Biochemist: The target is a bacterial polymerase nucleotidyl transferase domain-containing protein.

Target sequence: MRRRTRDYGPRPSTAAPRPVLLAAARDFVRAAAQIEGVRRIALIGSLVTDKPAPKDIDLLVTIDAAMDLDDLARTGRQMQGKANRVNLGGEVFLAGDDGVYLGRICHYRECHTRMLCRAQHCGARNHLNDDLHDVTLSPQLIAEPPLELWPKLIRRTELPADVEAILIAELPR

Starting binder: QEFTEEEKEMLKEFKEMSDDELEFEKHQAEKEAKYYKKEGEKQYKYYKLYLFMIYYYIYFIKQ

Predicted structure:
Amino acid sequence: MRRRTRDYGPRPSTAAPRPVLLAAARDFVRAAAQIEGVRRIALIGSLVTDKPAPKDIDLLVTIDAAMDLDDLARTGRQMQGKANRVNLGGEVFLAGDDGVYLGRICHYRECHTRMLCRAQHCGARNHLNDDLHDVTLSPQLIAEPPLELWPKLIRRTELPADVEAILIAELPR
Amino acid sequence: QEFTEEEKEMLKEFKEMSDDELEFEKHQAEKEAKYYKKEGEKQYKYYKLYLFMIYYYIYFIKQ
């Protein structure tokens, strides 16, 4: 393993990961919606589609650019733990109010101390992995039509039945 | 069997974690131990100890 960010272990051969990931995303939205500075939460990536074997939970969270990220990082660690039970994970991508990509949340508890954080790009701000310098991100990753979940549900495409039943039905209102 | 100060500090941290946070930290420590197994003694020893302690906490303390 070259990096420890999104490189997860072997897939379970018998597990059905979609329900676990959708429930974890739901729980993330419920918790994150309570955090001051969180403005919008959207689901992106393969989980939004009917792809039978998604790899990760991918969330796009719009924030006040200066907000403290500690509580969001903790919420992200809890989502990661849920996904890790099926040997998968999740990413929380961050954007400012103007839609500009800020980076990914760094879930490591030690991110408050630069000596112990293994994310490599968090030195300027706790829990903000500003990876733009080392990674070319597709504009489509953050400009793709997201499934907006909170504060307002906006469907951009017809959604799989499990997304509707597990995630959408349980969103905070 | 008396835990060292380092081990006691680990247990204090685990007590503050939810079940999902414990799973995350366990999962990460497993990945770190695999990564450092061939790299060197110090980091590998640390993560092996961390794994022992988090397994001990989960299995014998938290239930």

Structural biologist: All structures and changes in binding here are computed, with none confirmed by measurement.

Biochemist: Would a binder carrying M17W and D20Q be preferred over the starting sequence?

Structural biologist: No, it is predicted to bind far worse. Binder loop residue M17 rests against target R109, while D20, in helix 2, touches target Q78 and forms salt bridges with K82 and R85. The mutant has no reliable placement. Lost charge pairing or tryptophan's bulk could be responsible, so the start remains the parent sequence.

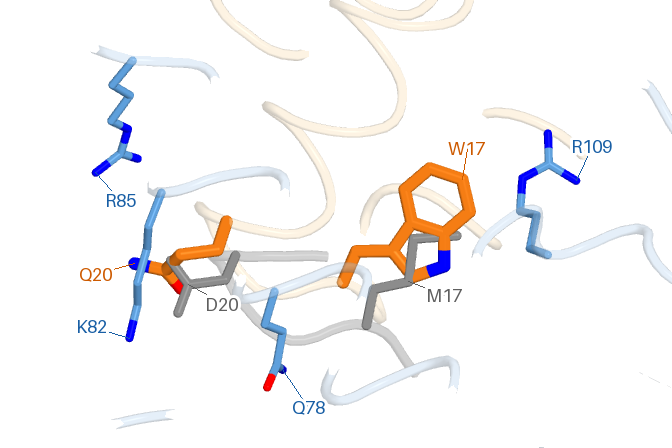
D20Q and M17W beside target Q78, K82, R85 and R109, with old side chains gray, new ones orange and target residues blue. Dashes in these pictures mark polar contacts in a single prediction; the text goes by what most predictions agree on, which may be fewer bonds.

Biochemist: How does S18D alter the interaction?

Structural biologist: The predicted interaction is enhanced. This binder loop position keeps its hydrogen bond to target Q78 and now also packs against it. Elsewhere, binder E32 gains a hydrogen bond to target Y108, and binder Y35 meets target R118. A carboxylate plausibly suits this positively charged neighborhood. S18D joins the parent sequence.

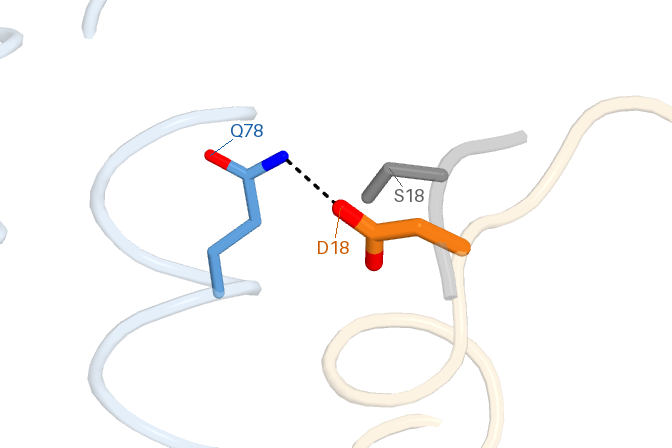
S18D beside target Q78.

Biochemist: How would binding shift with H27N?

Structural biologist: It is expected to weaken. Either side chain in binder helix 2 touches target N84, but the binder shifts and its E32 loses the hydrogen bond to target Y108. The local contact doesn't explain the decline, and H27 stays.

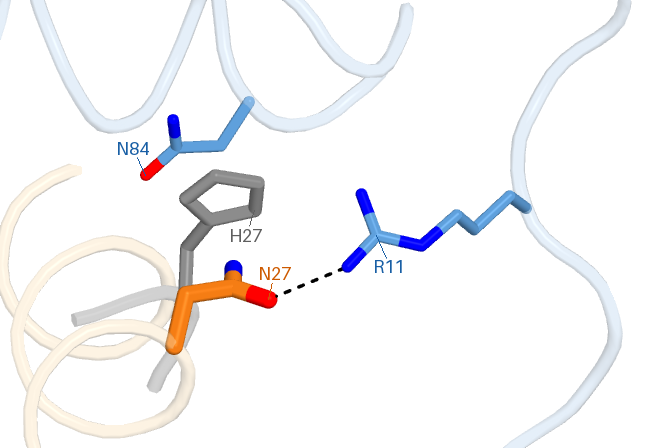
H27N with target R11 and N84.

Biochemist: Does the Y47F, L51T mutant hold on more tightly?

Structural biologist: Seemingly not; its modelled grip loosens greatly. In binder helix 3, Y47 only grazes target L116, and L51 grazes target T5 and Y8. Neither replacement keeps a stable contact, the binder moves, and its Y36 leaves target R118. Losing the hydroxyl or the leucine's hydrophobic bulk might disturb how the helices sit. Both mutations are dropped.

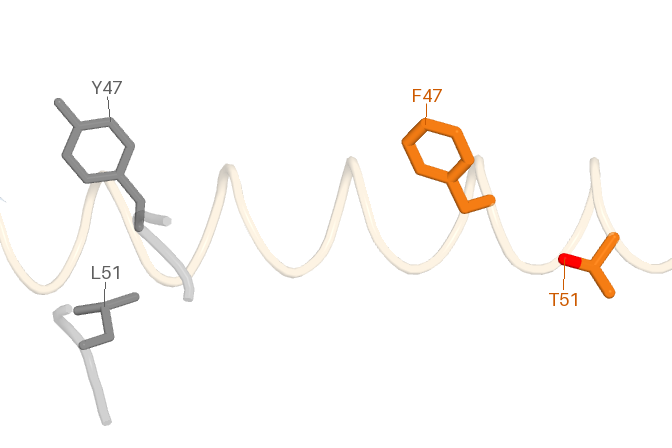
Y47F and L51T, with the old binder overlaid on the new pose and no target residue near enough to draw.

Biochemist: Where does E32K with Y44L stand relative to the parent sequence?

Structural biologist: Far behind it in the predictions. Binder E32, in helix 2, hydrogen-bonds to target Y108 and pairs with R118's charge. Lysine gives up both, though it still touches R118 and bonds to its backbone. The binder shifts: its F24 gains target Y108 and its E25 pairs with R118, but its Y35 and Y36 lose that arginine. Binder position 44 has no lasting contact either way. Charge reversal is the likelier cause, though it isn't isolated. Neither is kept.

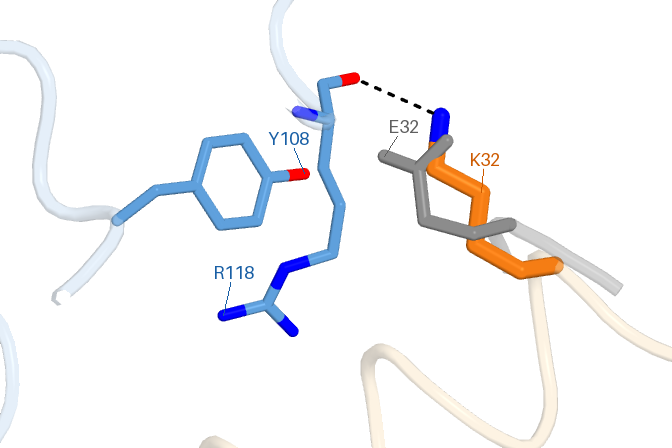
E32K with target Y108 and R118.

Biochemist: Would E21D be preferred for engaging the target?

Structural biologist: No, the parent sequence is predicted to bind much better and is retained. From binder helix 2, E21 forms salt bridges with target R74 and R77 and lies against R74 and Q78. Aspartate hardly reaches any of them, and the binder moves. It has the same charge but one methylene fewer, so reach appears to matter.

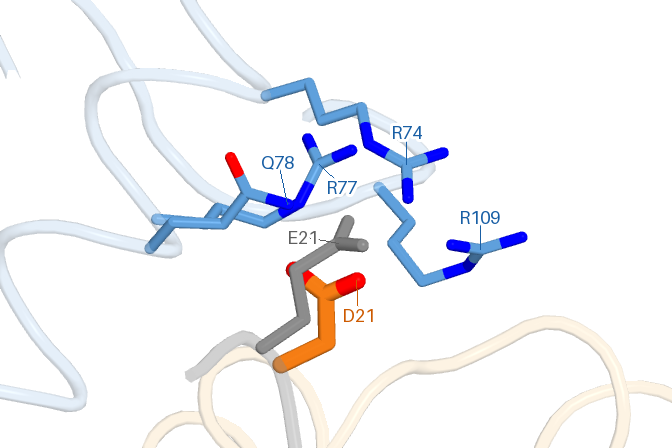
E21D with target R74, R77, Q78 and R109.

Biochemist: What do D18S, E23S and E30V together do to the interaction?

Structural biologist: They diminish it in the model. Serine at binder position 18 only brushes target Q78. In binder helix 2, E23 lies against target G81 and R85; serine keeps G81, bonding to its backbone, but loses R85. Binder V30 lacks the glutamate's contact with target G9, and the pose changes. Undoing the helpful S18D probably contributes. None carries forward.

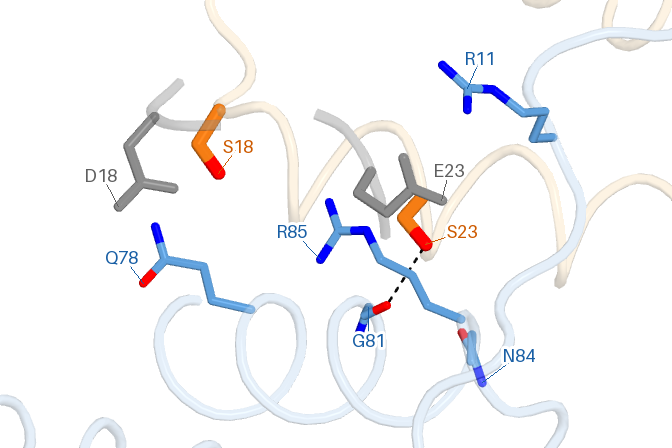
E23S and D18S with target R11, Q78, G81, N84 and R85.

Biochemist: How would binding shift if the binder took on E13K and E30M?

Structural biologist: It is predicted to strengthen. Binder E13, in helix 1, sits near the like charge of target E110, and lysine turns that into a salt bridge. Binder M30 gives up the contact with target G9 and finds no stable replacement. The new charge pair is the plausible reason, although the mutations come together. Both enter the parent sequence.

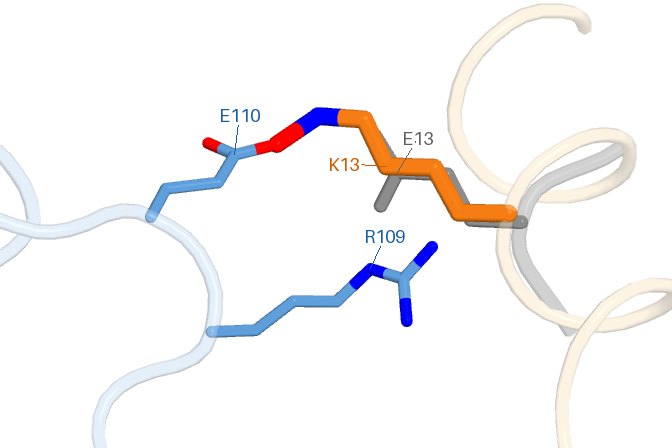
E13K with target R109 and E110.

Biochemist: Does the E23D, Y36Q mutant grip more tightly?

Structural biologist: Seemingly not; the computed grip loosens. Binder D23 keeps target G81 and gains a salt bridge with R85, but Q36, also in binder helix 2, loses the tyrosine's packing against target R118. As the binder shifts, its F24 gains target Y108, while its K13, D19 and E21 lose their links to target E110, R85 and Q78, respectively. The losses apparently outweigh the gains, and both mutations are left out.

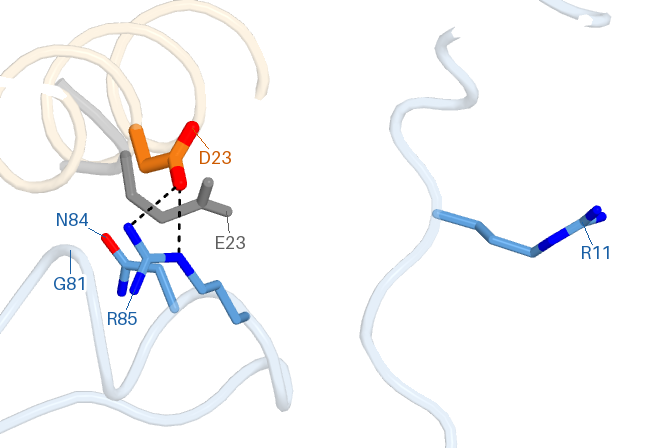
E23D with target R11, G81, N84 and R85.

Biochemist: Where does H27N with M30K stand?

Structural biologist: About level with the parent sequence, by prediction. Binder position 27 still meets target N84, and neither methionine nor lysine at binder position 30 engages the target consistently. The parent sequence is unchanged.

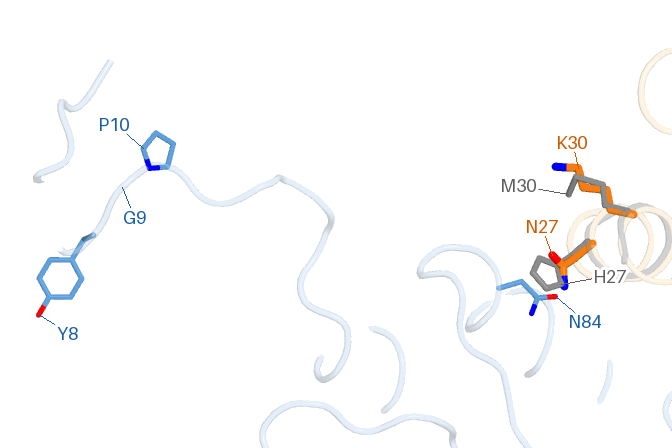
H27N and M30K with target Y8, G9, P10 and N84.

Biochemist: Would the D18F, F52W mutant be preferred?

Structural biologist: No, its predicted binding is far worse, with no trustworthy pose. Phenylalanine cannot make binder D18's side-chain hydrogen bond to target Q78 and may fit that polar spot poorly. Binder F52, in helix 3, has no consistent target contact to lose, but a larger ring could crowd the fold. Neither is adopted.

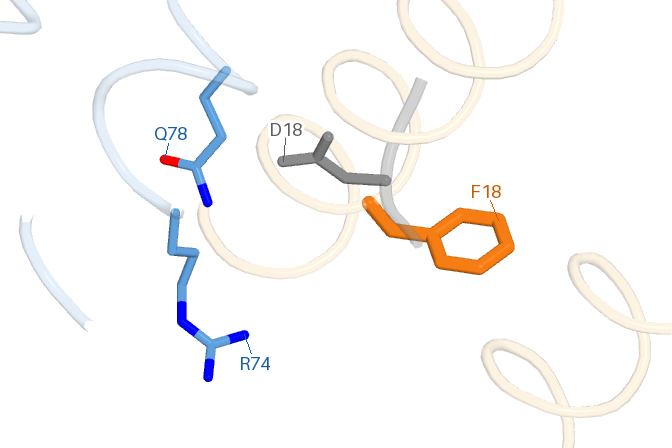
D18F with target R74 and Q78.

Biochemist: How does D19E alter the interaction?

Structural biologist: The computed interaction is diminished. Both residues hydrogen-bond through the binder's backbone to target R85, so the contacts offer no explanation. Aspartate may suit the start of helix 2 better, and it stays.

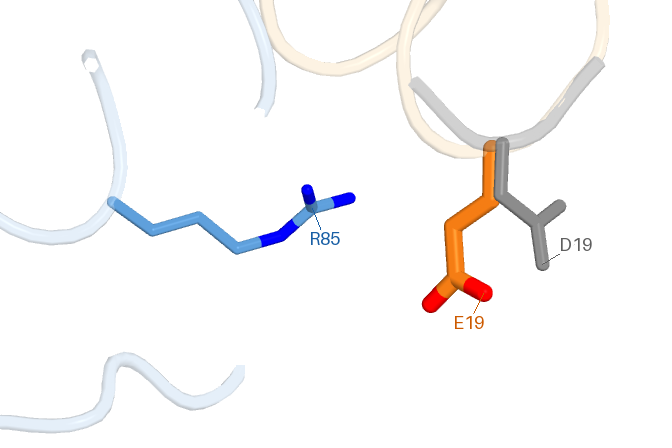
D19E beside target R85.

Biochemist: How would binding shift with H27N alone in the current parent sequence?

Structural biologist: It is expected to stay about the same, so it isn't adopted. The contact with target N84 persists. Since this mutation scored poorly before E13K and E30M arrived, its effect may depend on the surrounding sequence.

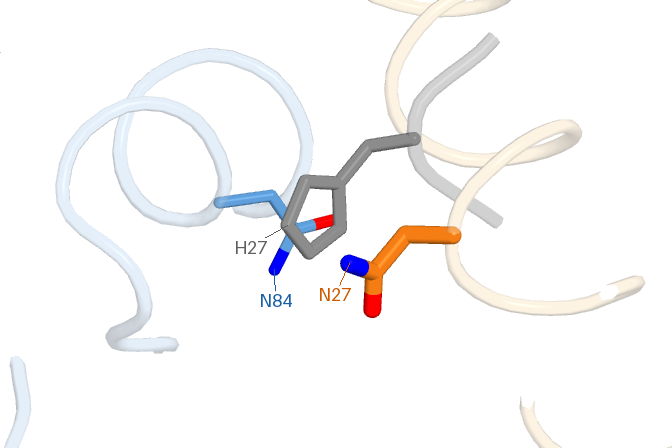
H27N beside target N84.

Biochemist: Does the H27N, Q43E, Y56E mutant hold on more tightly?

Structural biologist: Seemingly yes, according to the model. Binder N27 keeps target N84, and in binder helix 3, E43 rests on target M115 as glutamine does. Binder Y56 has no stable contact, whereas E56 forms a salt bridge with target R6. With H27N neutral alone, the gain probably comes from helix 3, most plausibly that bridge, though the added negative charge at 43 could help. All three join the parent sequence.

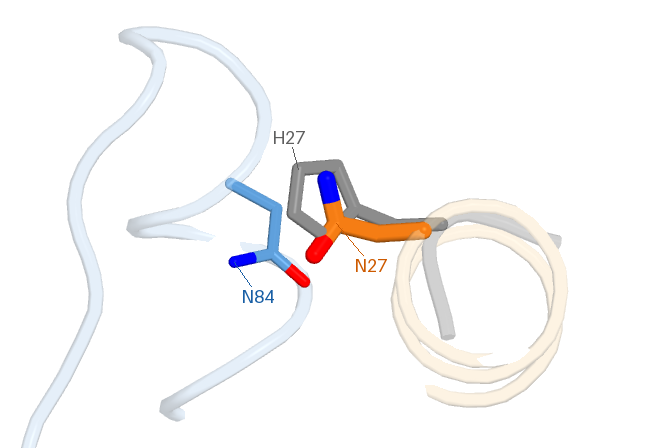
H27N next to target N84.

Biochemist: Where does the E7Q, D18L, Y55F mutant stand?

Structural biologist: Far behind in predicted binding, without a dependable pose. Binder E7, in helix 1, only skims target R2 and R4, D18 bonds to target Q78, and Y55 leans on target Y8. The mutations remove two negative charges and a hydroxyl. A hydrophobic residue at 18 is again suspect, but again has company. All are discarded.

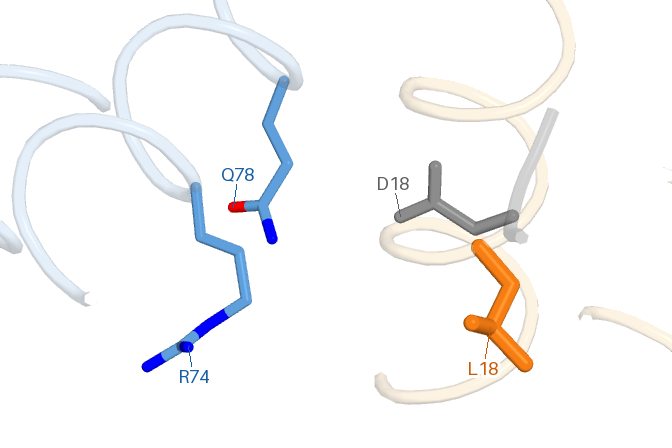
D18L with target R74 and Q78.

Biochemist: Would E2I with E16Q be preferred?

Structural biologist: No; neither sequence is predicted to bind better. Binder I2 loses a glancing contact with target R2, and in binder helix 1, Q16 trades a salt bridge with target R109 for a hydrogen bond. Binder F52 gains target R3, while binder Y46 and Y47 lose target L116 and M115, respectively. These changes may roughly cancel, and the parent sequence stands.

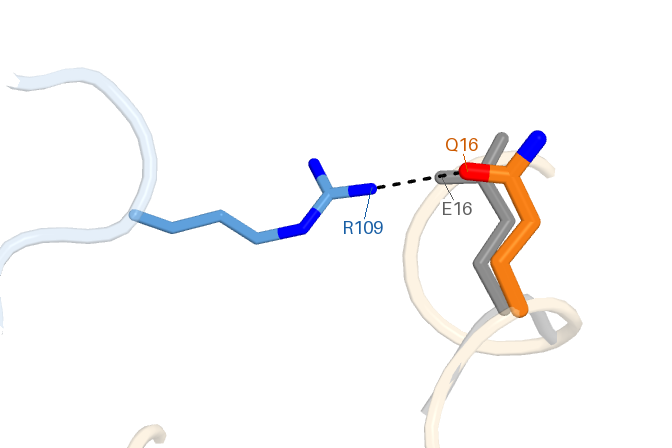
E16Q beside target R109.

Biochemist: How do E21S and Y55I alter the interaction?

Structural biologist: It is sharply diminished in the prediction, and no convincing pose emerges. Serine lacks the charge and length of binder E21, which bridges target R74 and R77. Isoleucine removes the binder ring lying against target Y8. The E21D result points toward position 21, though Y55I may contribute. Neither is kept.

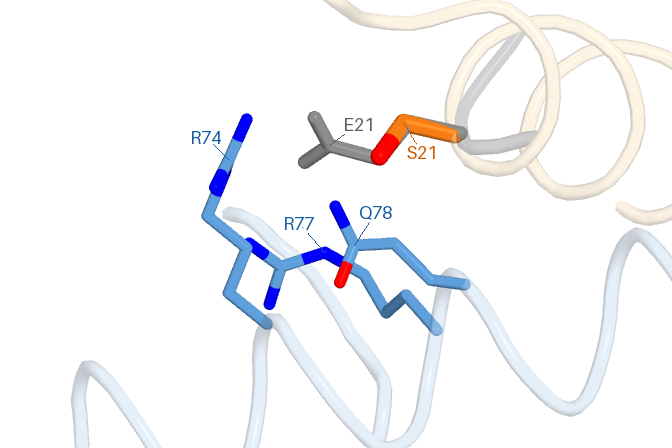
E21S with target R74, R77 and Q78, the mutant overlaid on the earlier design's pose.

Biochemist: Which design is best overall?

Structural biologist: The one carrying E13K, S18D, H27N, E30M, Q43E and Y56E. It has a confidently modelled interface and is predicted to bind far better than the start.

Final binder: QEFTEEEKEMLKKFKEMDDDELEFEKNQAMKEAKYYKKEGEKEYKYYKLYLFMIYEYIYFIKQ

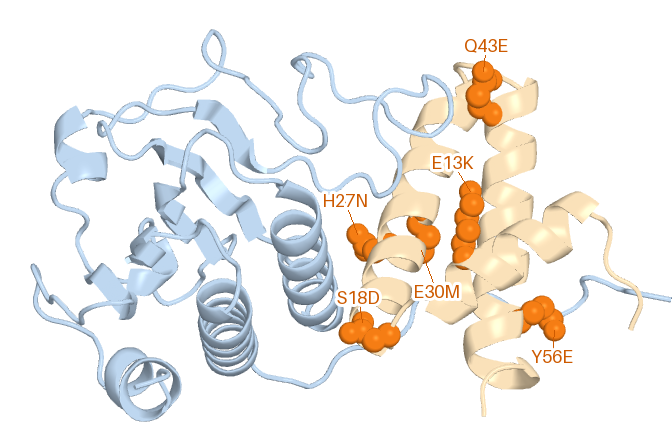
The final complex, with the target pale blue, the binder pale orange and side chains that differ from the start as orange spheres.

Biochemist: What does this target want from a binder?

Structural biologist: The predictions favor acidic side chains placed to meet its many arginines. The clearest evidence is in the binder's acidic stretch: aspartate at 18 for target Q78, aspartate rather than glutamate at 19, and a full-length glutamate at 21 for target R74 and R77. Binder D20 adds pairing with target K82 and R85. Further along, the models favor binder E32 for target Y108 and R118, and E56 for target R6. Binder position 13 is the exception, where lysine complements target E110. Support for these latter positions comes from combined mutations.

Aromatic binder residues supply modelled packing: F24 against target R77, Q80 and H107, Y35 and Y36 against R118, Y46 against M115 and L116, and F52 and Y55 against Y8. Binder positions 27 and 30 appear more tolerant.

The predictions argue against shortening binder E21 and, less directly, against hydrophobic residues at 18, removing the negative charge at 20 or 32, or replacing Y36, Y47 or Y55. They favor a new salt bridge when the rest of the interface stays in place.